# Fitting a nanobody to PqqD

The nanobody covers a largely helical surface of coenzyme PQQ synthesis protein D (PqqD) from Shimia, where hydrophobic side chains lie between a strand and polar residues. Every structure and binding effect here is computed, and nothing has been measured.

Target: MKNVGYQNASLCWQAARECSVETNSKGAILTERACGTRHYLNATAAIVYLLCDKCHSTEDIAGFIAEQFSLENLPIDDVQGALDQLQAKGLIQRG

Starting nanobody: EVQLVESGGGLVQAGGSLRLSCVASGITSLSPAMAWYRQPPGNERDWVATIIRRYTMYADSVKGRFTVSRDNAKNTLYLQMNSLEPEDTATYYCWDLKYKIWGQGTLVTVSS

The predicted pose of the binder on its target:
């Protein structure tokens, strides 16, 4: 089983399913195009999900979250938690 | 080498509009993830809006009044600010996720 924190060259996070996205200041609502299932994401999870675009690693995402919420330290653990939850829902995968 | 320069700030009466620009130099294209922040006088920097590719998110205090957009041909991120209120008075900064850099800011003052 691949380690979720493992970084191979060029590996990044990406969406695993096609979803439409409705954003607001409190987060986002994702609607899976295939089945219409809706997922409600808080602000942190929404930003994490939107940055899963094949171009950003866990560290990149943590840096953005730190700036978004004016954090003094990179929130690697919190971001990894959000990534784990999104992955468990089948919404993202490693690239 | 990579720099962000905000402009378009100034003095405006309440109810007015301004468009801020953030020009990126030293790059060939804008980062897909960028944000606007503001720092009211004597206060901490507050998040205003985020754009990730085509998706935008706004703070509740500005939703419906502010719009983020970009012009990739000009390497410019915009913040259109309508229905300005005195509470919108702040120095406005743009931020780029890819390069992890801030601009120097542009001051917006909204008078009653």

Numbering runs sequentially along each chain, without an antibody scheme. Initially, the binder's CDR2 meets the target's strand and helical I47, L50 and L51, CDR3 reaches target H56, D60 and F64, and the framework meets target E67 and Q68. Each candidate carries swaps in the binder and is compared with the baseline, the best design so far.

## I52W

Problem: What does tryptophan do at position 52 in CDR2?

Solution: Predicted affinity falls. I52 rests against target L50 and L51, whereas the candidate has no reliable placement. The indole is probably too bulky for this spot.

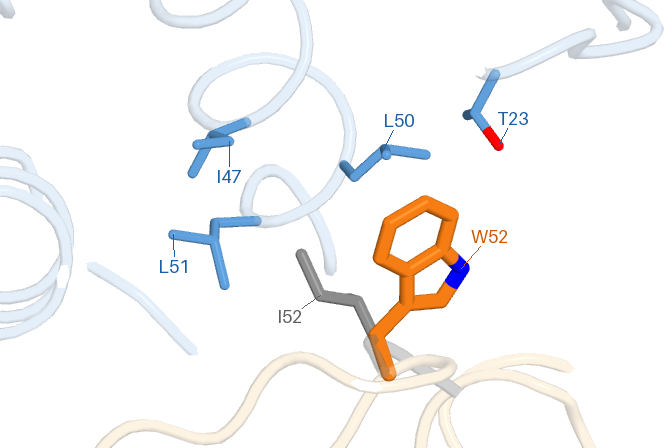
I52W near target I47, L50 and L51, with the old side chain gray, the new one orange and target residues blue. Here and below, any dashes link polar atoms that lie close in one sampled model; the description keeps to bonds found in a majority of the models.

## I52W and L97Y

Problem: What if tyrosine in CDR3 accompanies that tryptophan?

Solution: The pair ranks worse. L97 touches target L51, H56 and F64, but the candidate's pose is uncertain. Since I52W alone has that effect, we learn little about tyrosine.

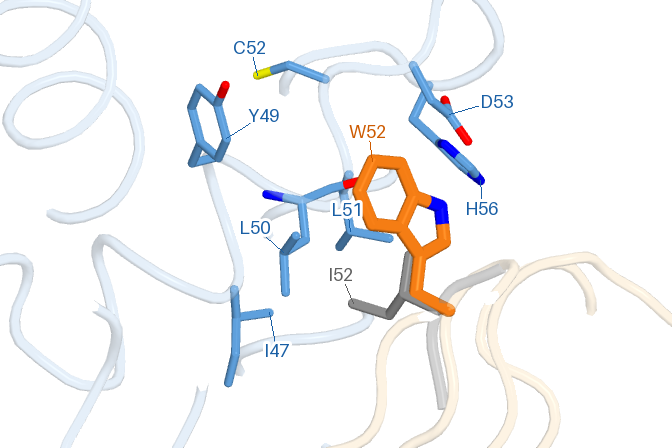
I52W, overlaid on the baseline pose, near target L50 and L51.

## L97D

Problem: How does aspartate fare in place of this CDR3 leucine?

Solution: Predicted binding is far stronger. D97 gives up target L51, keeps F64 and now hydrogen-bonds to H56. A short polar group seems to suit this edge of the hydrophobic patch, even though binder Y37 and D60 lose hydrogen bonds elsewhere. L97D joins the baseline.

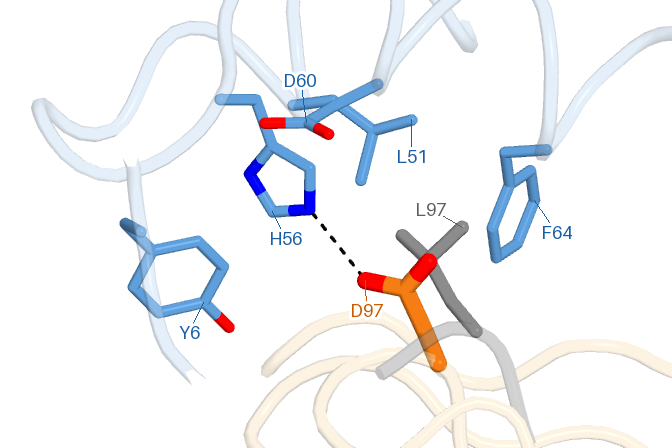
L97D among target Y6, L51, H56 and F64.

## K98R

Problem: Does it matter which basic residue follows D97 in CDR3?

Solution: The ranking is essentially unchanged. K98 lies against target Y6, while arginine only grazes V4 and Y6. Neither forms a salt bridge, and lysine stays.

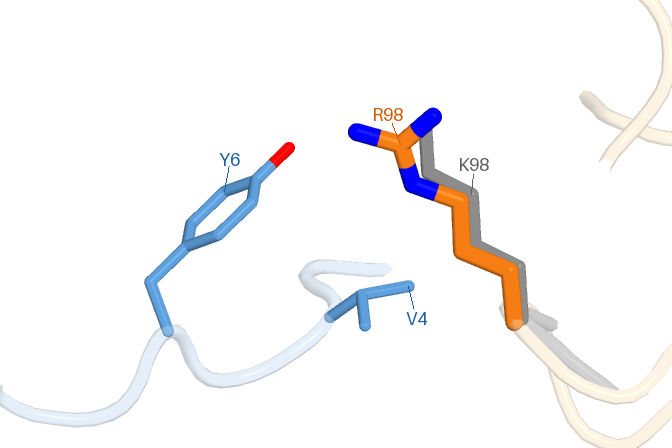
K98R beside target V4 and Y6.

## Y55N and D97Y

Problem: What happens when CDR2 loses a tyrosine and CDR3 gains one?

Solution: The candidate ranks far lower and finds no dependable pose. Asparagine lacks the ring that covers target V21 and L50, and tyrosine replaces the carboxylate bonded to target H56. Either could be responsible.

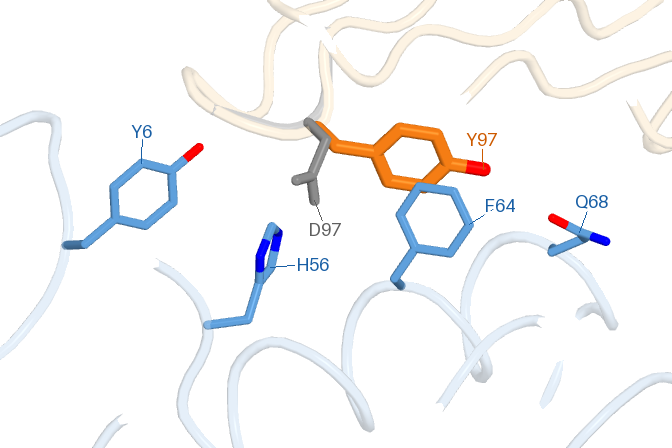
D97Y, overlaid on the baseline pose, near target Y6, H56 and F64.

## T56Y and M57I

Problem: How do these neighboring CDR2 swaps perform together?

Solution: They come out ahead in the prediction. Y56, like the threonine, merely brushes target T23. I57 keeps methionine's contact with target I47 and adds A43 and A46. Binder T50 and I52 also reach I47, and binder R45 makes a backbone hydrogen bond to target S70, while T50 loses its bond to target Q68. Closer hydrophobic packing may explain the gain, though neither swap is isolated. Both are kept.

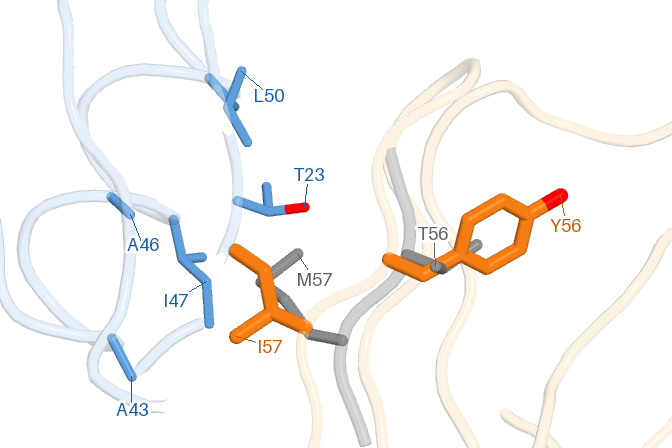
T56Y and M57I near target T23, A43, A46 and I47.

## D97V and K98M

Problem: What follows from making both of these CDR3 residues hydrophobic?

Solution: Predicted affinity drops sharply, and the pose is unresolved. K98 has no lasting contact in this baseline, so suspicion falls on valine, which cannot replace the hydrogen bond to target H56.

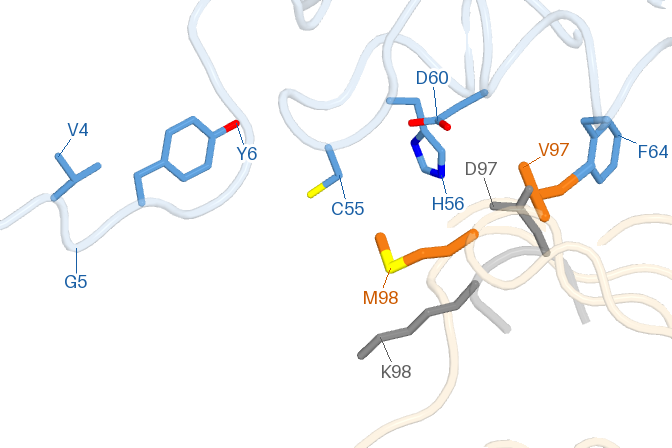
D97V and K98M near target Y6, H56 and F64.

## I52P and Y55L

Problem: How does CDR2 respond to proline and leucine?

Solution: The pair ranks much worse, with no trustworthy placement. I52 covers target I47, L50 and L51, and Y55 covers target V21, T23 and L50. Proline may distort the backbone, while leucine lacks the ring's flat face.

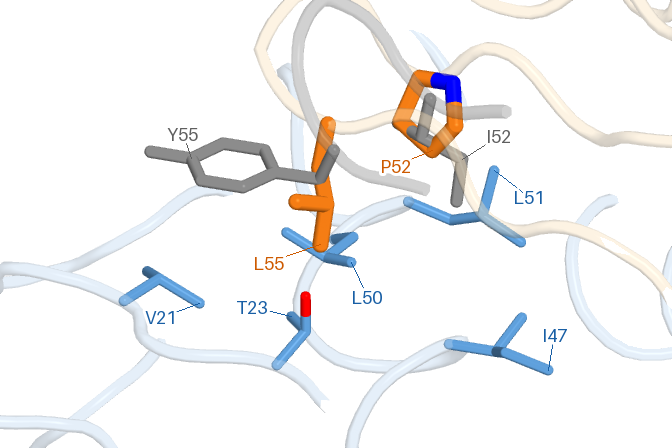
I52P and Y55L near target V21, I47, L50 and L51.

## I57M and K98T

Problem: What if methionine returns to CDR2 while threonine enters CDR3?

Solution: Predicted binding is much weaker. M57 retains target I47 but loses A43 and A46. Binder T50 and I52 also leave I47, and T50 regains its bond to target Q68. Neither residue at 98 holds a contact, which points toward position 57 without proving it.

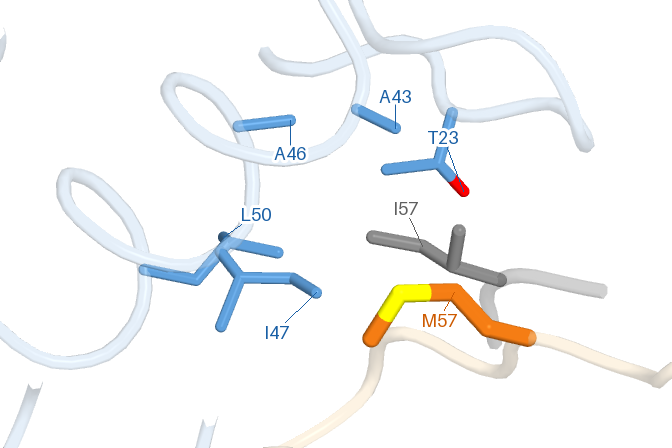
I57M beside target A43, A46 and I47.

## I52L and Y55S

Problem: What do leucine and serine do at these CDR2 positions?

Solution: This candidate falls far behind in the prediction and has no settled pose. Leucine shifts the branch that meets target I47, L50 and L51, and serine removes the ring over target V21. Their effects cannot be separated.

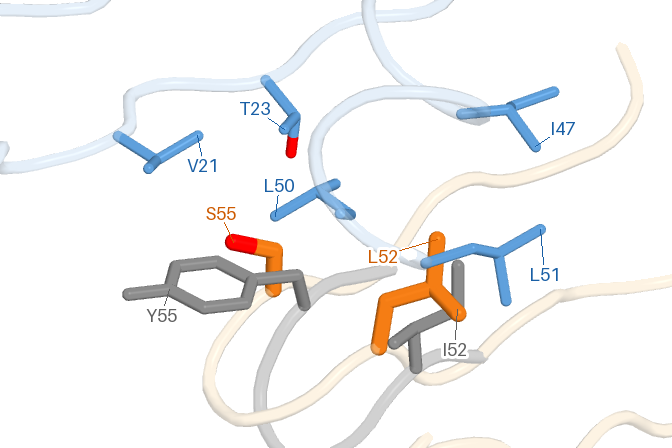
I52L and Y55S near target V21, I47, L50 and L51.

## T50L

Problem: How does leucine compare with threonine at the start of CDR2?

Solution: It ranks far lower. Both touch target I47 and F64, but their surroundings differ. Binder P32, I52 and R53 gain contacts, while I52 leaves target I47, Y55 leaves target T23 and R45 loses its bond to target S70. These exchanges do not clearly explain so large a fall.

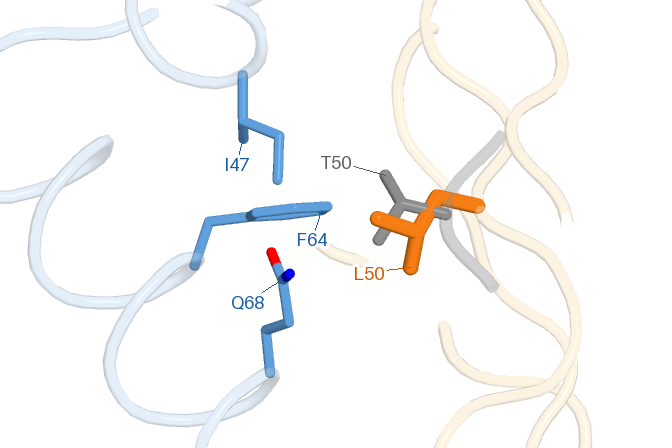
T50L among target I47, F64 and Q68.

## I57L and K100S

Problem: What comes of leucine in CDR2 with serine in CDR3?

Solution: Predicted affinity falls. L57 leaves target A43, A46 and I47 and only skims T23. Position 100 has no persistent partner here with either residue, so the altered branching at 57 is the likelier cause.

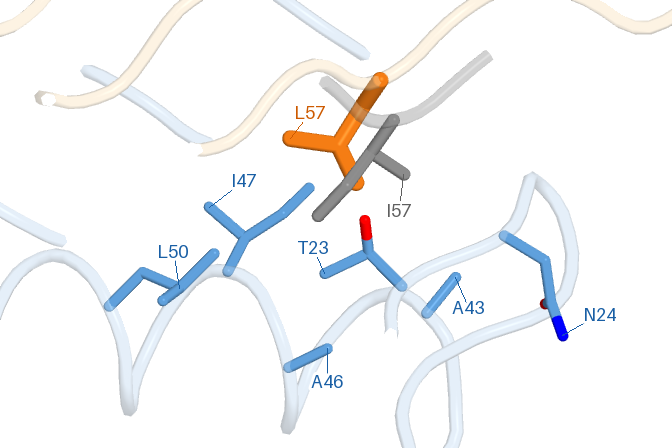
I57L near target T23, A43, A46 and I47.

## K100R

Problem: What does arginine do at position 100 in CDR3?

Solution: Predicted binding stays about level. Unlike the unengaged lysine, arginine hydrogen-bonds to the backbone of target D60, but that brings no evident benefit. The baseline stands.

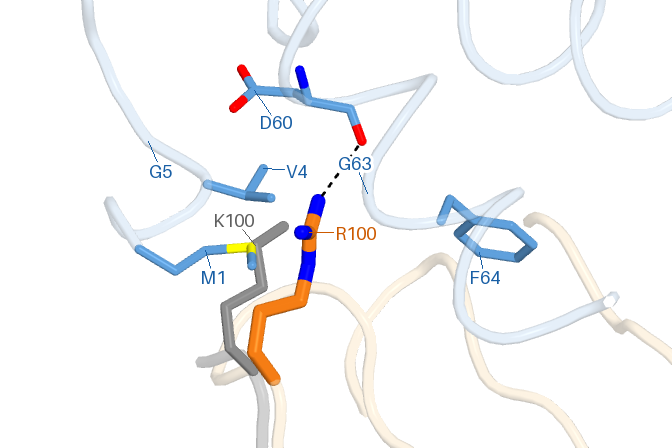
K100R near target D60, G63 and F64.

## Y55F and D97T

Problem: How do phenylalanine in CDR2 and threonine in CDR3 fare?

Solution: They rank far worse, and the pose is in doubt. Phenylalanine drops the hydroxyl from the ring over target V21, T23 and L50. Threonine is polar but may not reproduce aspartate's bond to target H56.

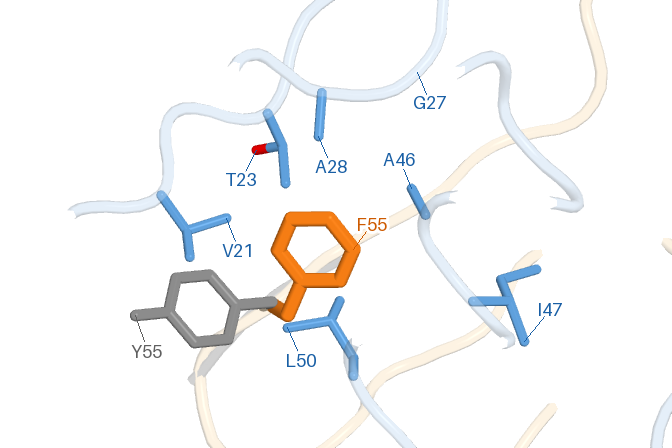
Y55F, overlaid on the baseline pose, near target V21, T23 and L50.

## W95N and D97Y

Problem: What happens when CDR3 trades one aromatic position for another?

Solution: Predicted affinity falls steeply, with no convincing pose. Asparagine removes the broad ring against target E67, and tyrosine again replaces the partner of target H56. Neither loss is tested alone.

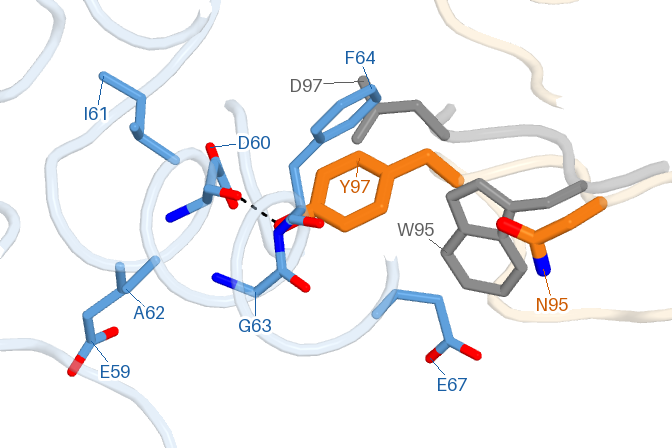
W95N and D97Y near target D60, F64 and E67.

## Y55F

Problem: What does removing this CDR2 hydroxyl do by itself?

Solution: The candidate ranks much lower. F55 touches the same target residues as tyrosine, V21, T23 and L50, so the contacts leave the result unexplained. The hydroxyl appears to matter despite showing no hydrogen bond to the target.

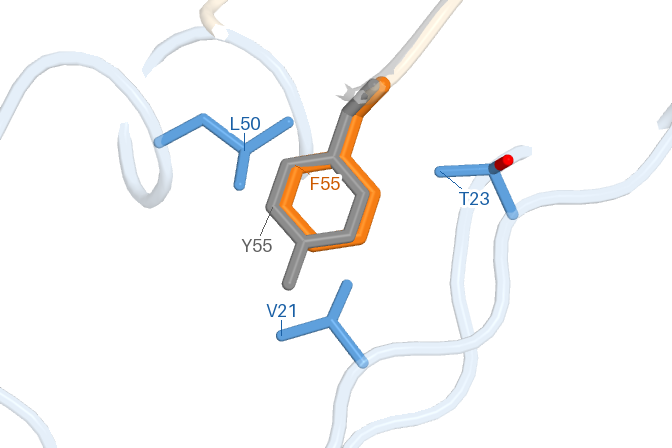
Y55F against target V21, T23 and L50.

## P32G and Y56M

Problem: What is the effect of glycine in CDR1 with methionine in CDR2?

Solution: The pair comes out far behind in the prediction. Neither residue at 32 maintains a target contact, and M56 gains a backbone hydrogen bond to target T23, which Y56 only brushes. The contacts offer no explanation, though glycine may loosen CDR1.

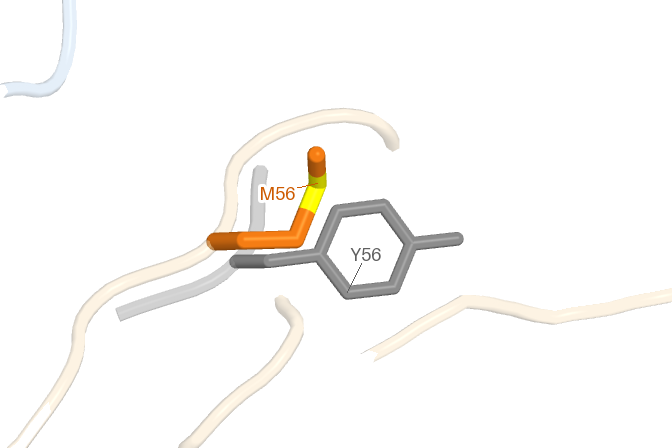
Y56M, with no target residue close enough to be drawn.

## T50L and K100R

Problem: What happens when these CDR2 and CDR3 swaps are combined?

Solution: Predicted affinity rises. L50 keeps threonine's partners, target I47 and F64, and R100 now lies against target N3 and G63. Binder P32 reaches target Y6, A33 reaches target F64, and Y37 regains its bond to the backbone of target E67. In exchange, binder R45, I52 and I57 lose target S70, I47 and A43, respectively.

Alone, T50L ranks far lower and K100R is neutral, so the gain belongs to the combination, perhaps through a small shift in how the binder sits. Both enter the baseline.

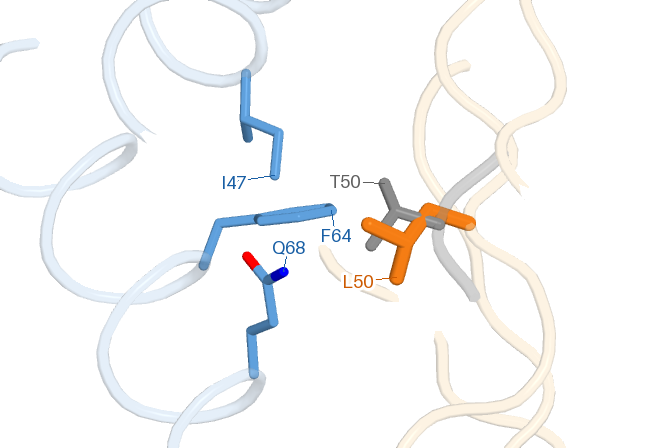
T50L beside target I47, F64 and Q68.

## Y55W and R100L

Problem: How do tryptophan in CDR2 and leucine in CDR3 perform?

Solution: Predicted binding is far weaker, and no clear pose emerges. Tryptophan may crowd target V21, T23 and L50, while leucine lacks arginine's reach and polarity near target N3 and G63. Either could contribute.

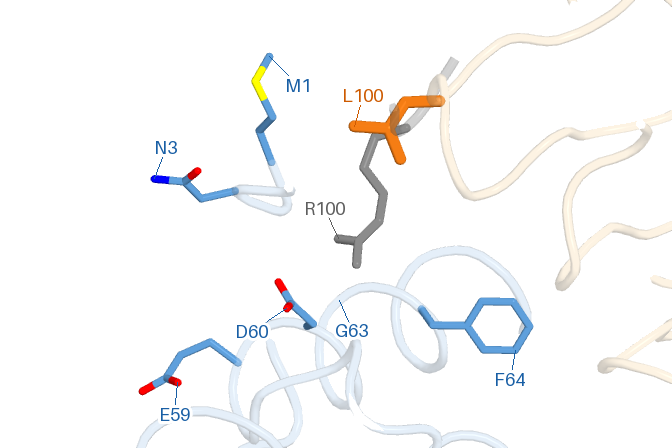
R100L near target N3, D60 and G63.

## The resulting design

The best design carries T50L, T56Y, M57I, L97D and K100R. It ranks far above the start, with a confidently predicted interface.

Final nanobody: EVQLVESGGGLVQAGGSLRLSCVASGITSLSPAMAWYRQPPGNERDWVALIIRRYYIYADSVKGRFTVSRDNAKNTLYLQMNSLEPEDTATYYCWDDKYRIWGQGTLVTVSS

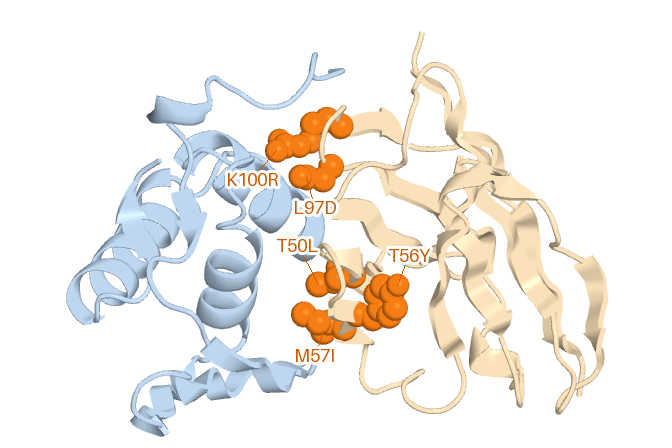
The final complex, with the target pale blue, the binder pale orange and side chains that differ from the start as orange spheres.

## What this target wants

The predictions favor aliphatic side chains over the target's hydrophobic center, I47, L50, L51 and F64. Binder I52 serves here, as does L50 when paired with R100. Toward the target's strand, they favor tyrosine at binder 55 and isoleucine at 57, the latter ending up against target T23, N24 and S25.

At the polar edge, the clearest single gain is aspartate at binder 97, which in the final model hydrogen-bonds to target Y6 and H56. Binder residues 98 to 100 lie along the target's N-terminal loop. Binder Y37, W47, W95 and W102 supply aromatic surface around target E67 and Q68, and binder D60 forms a salt bridge with target K26.

The predictions argue against tryptophan at 52, phenylalanine at 55 and leucine at 50 without its arginine partner. Every other replacement of I52, Y55, I57, W95 or D97 also ranks lower, though only in paired swaps that leave the blame uncertain.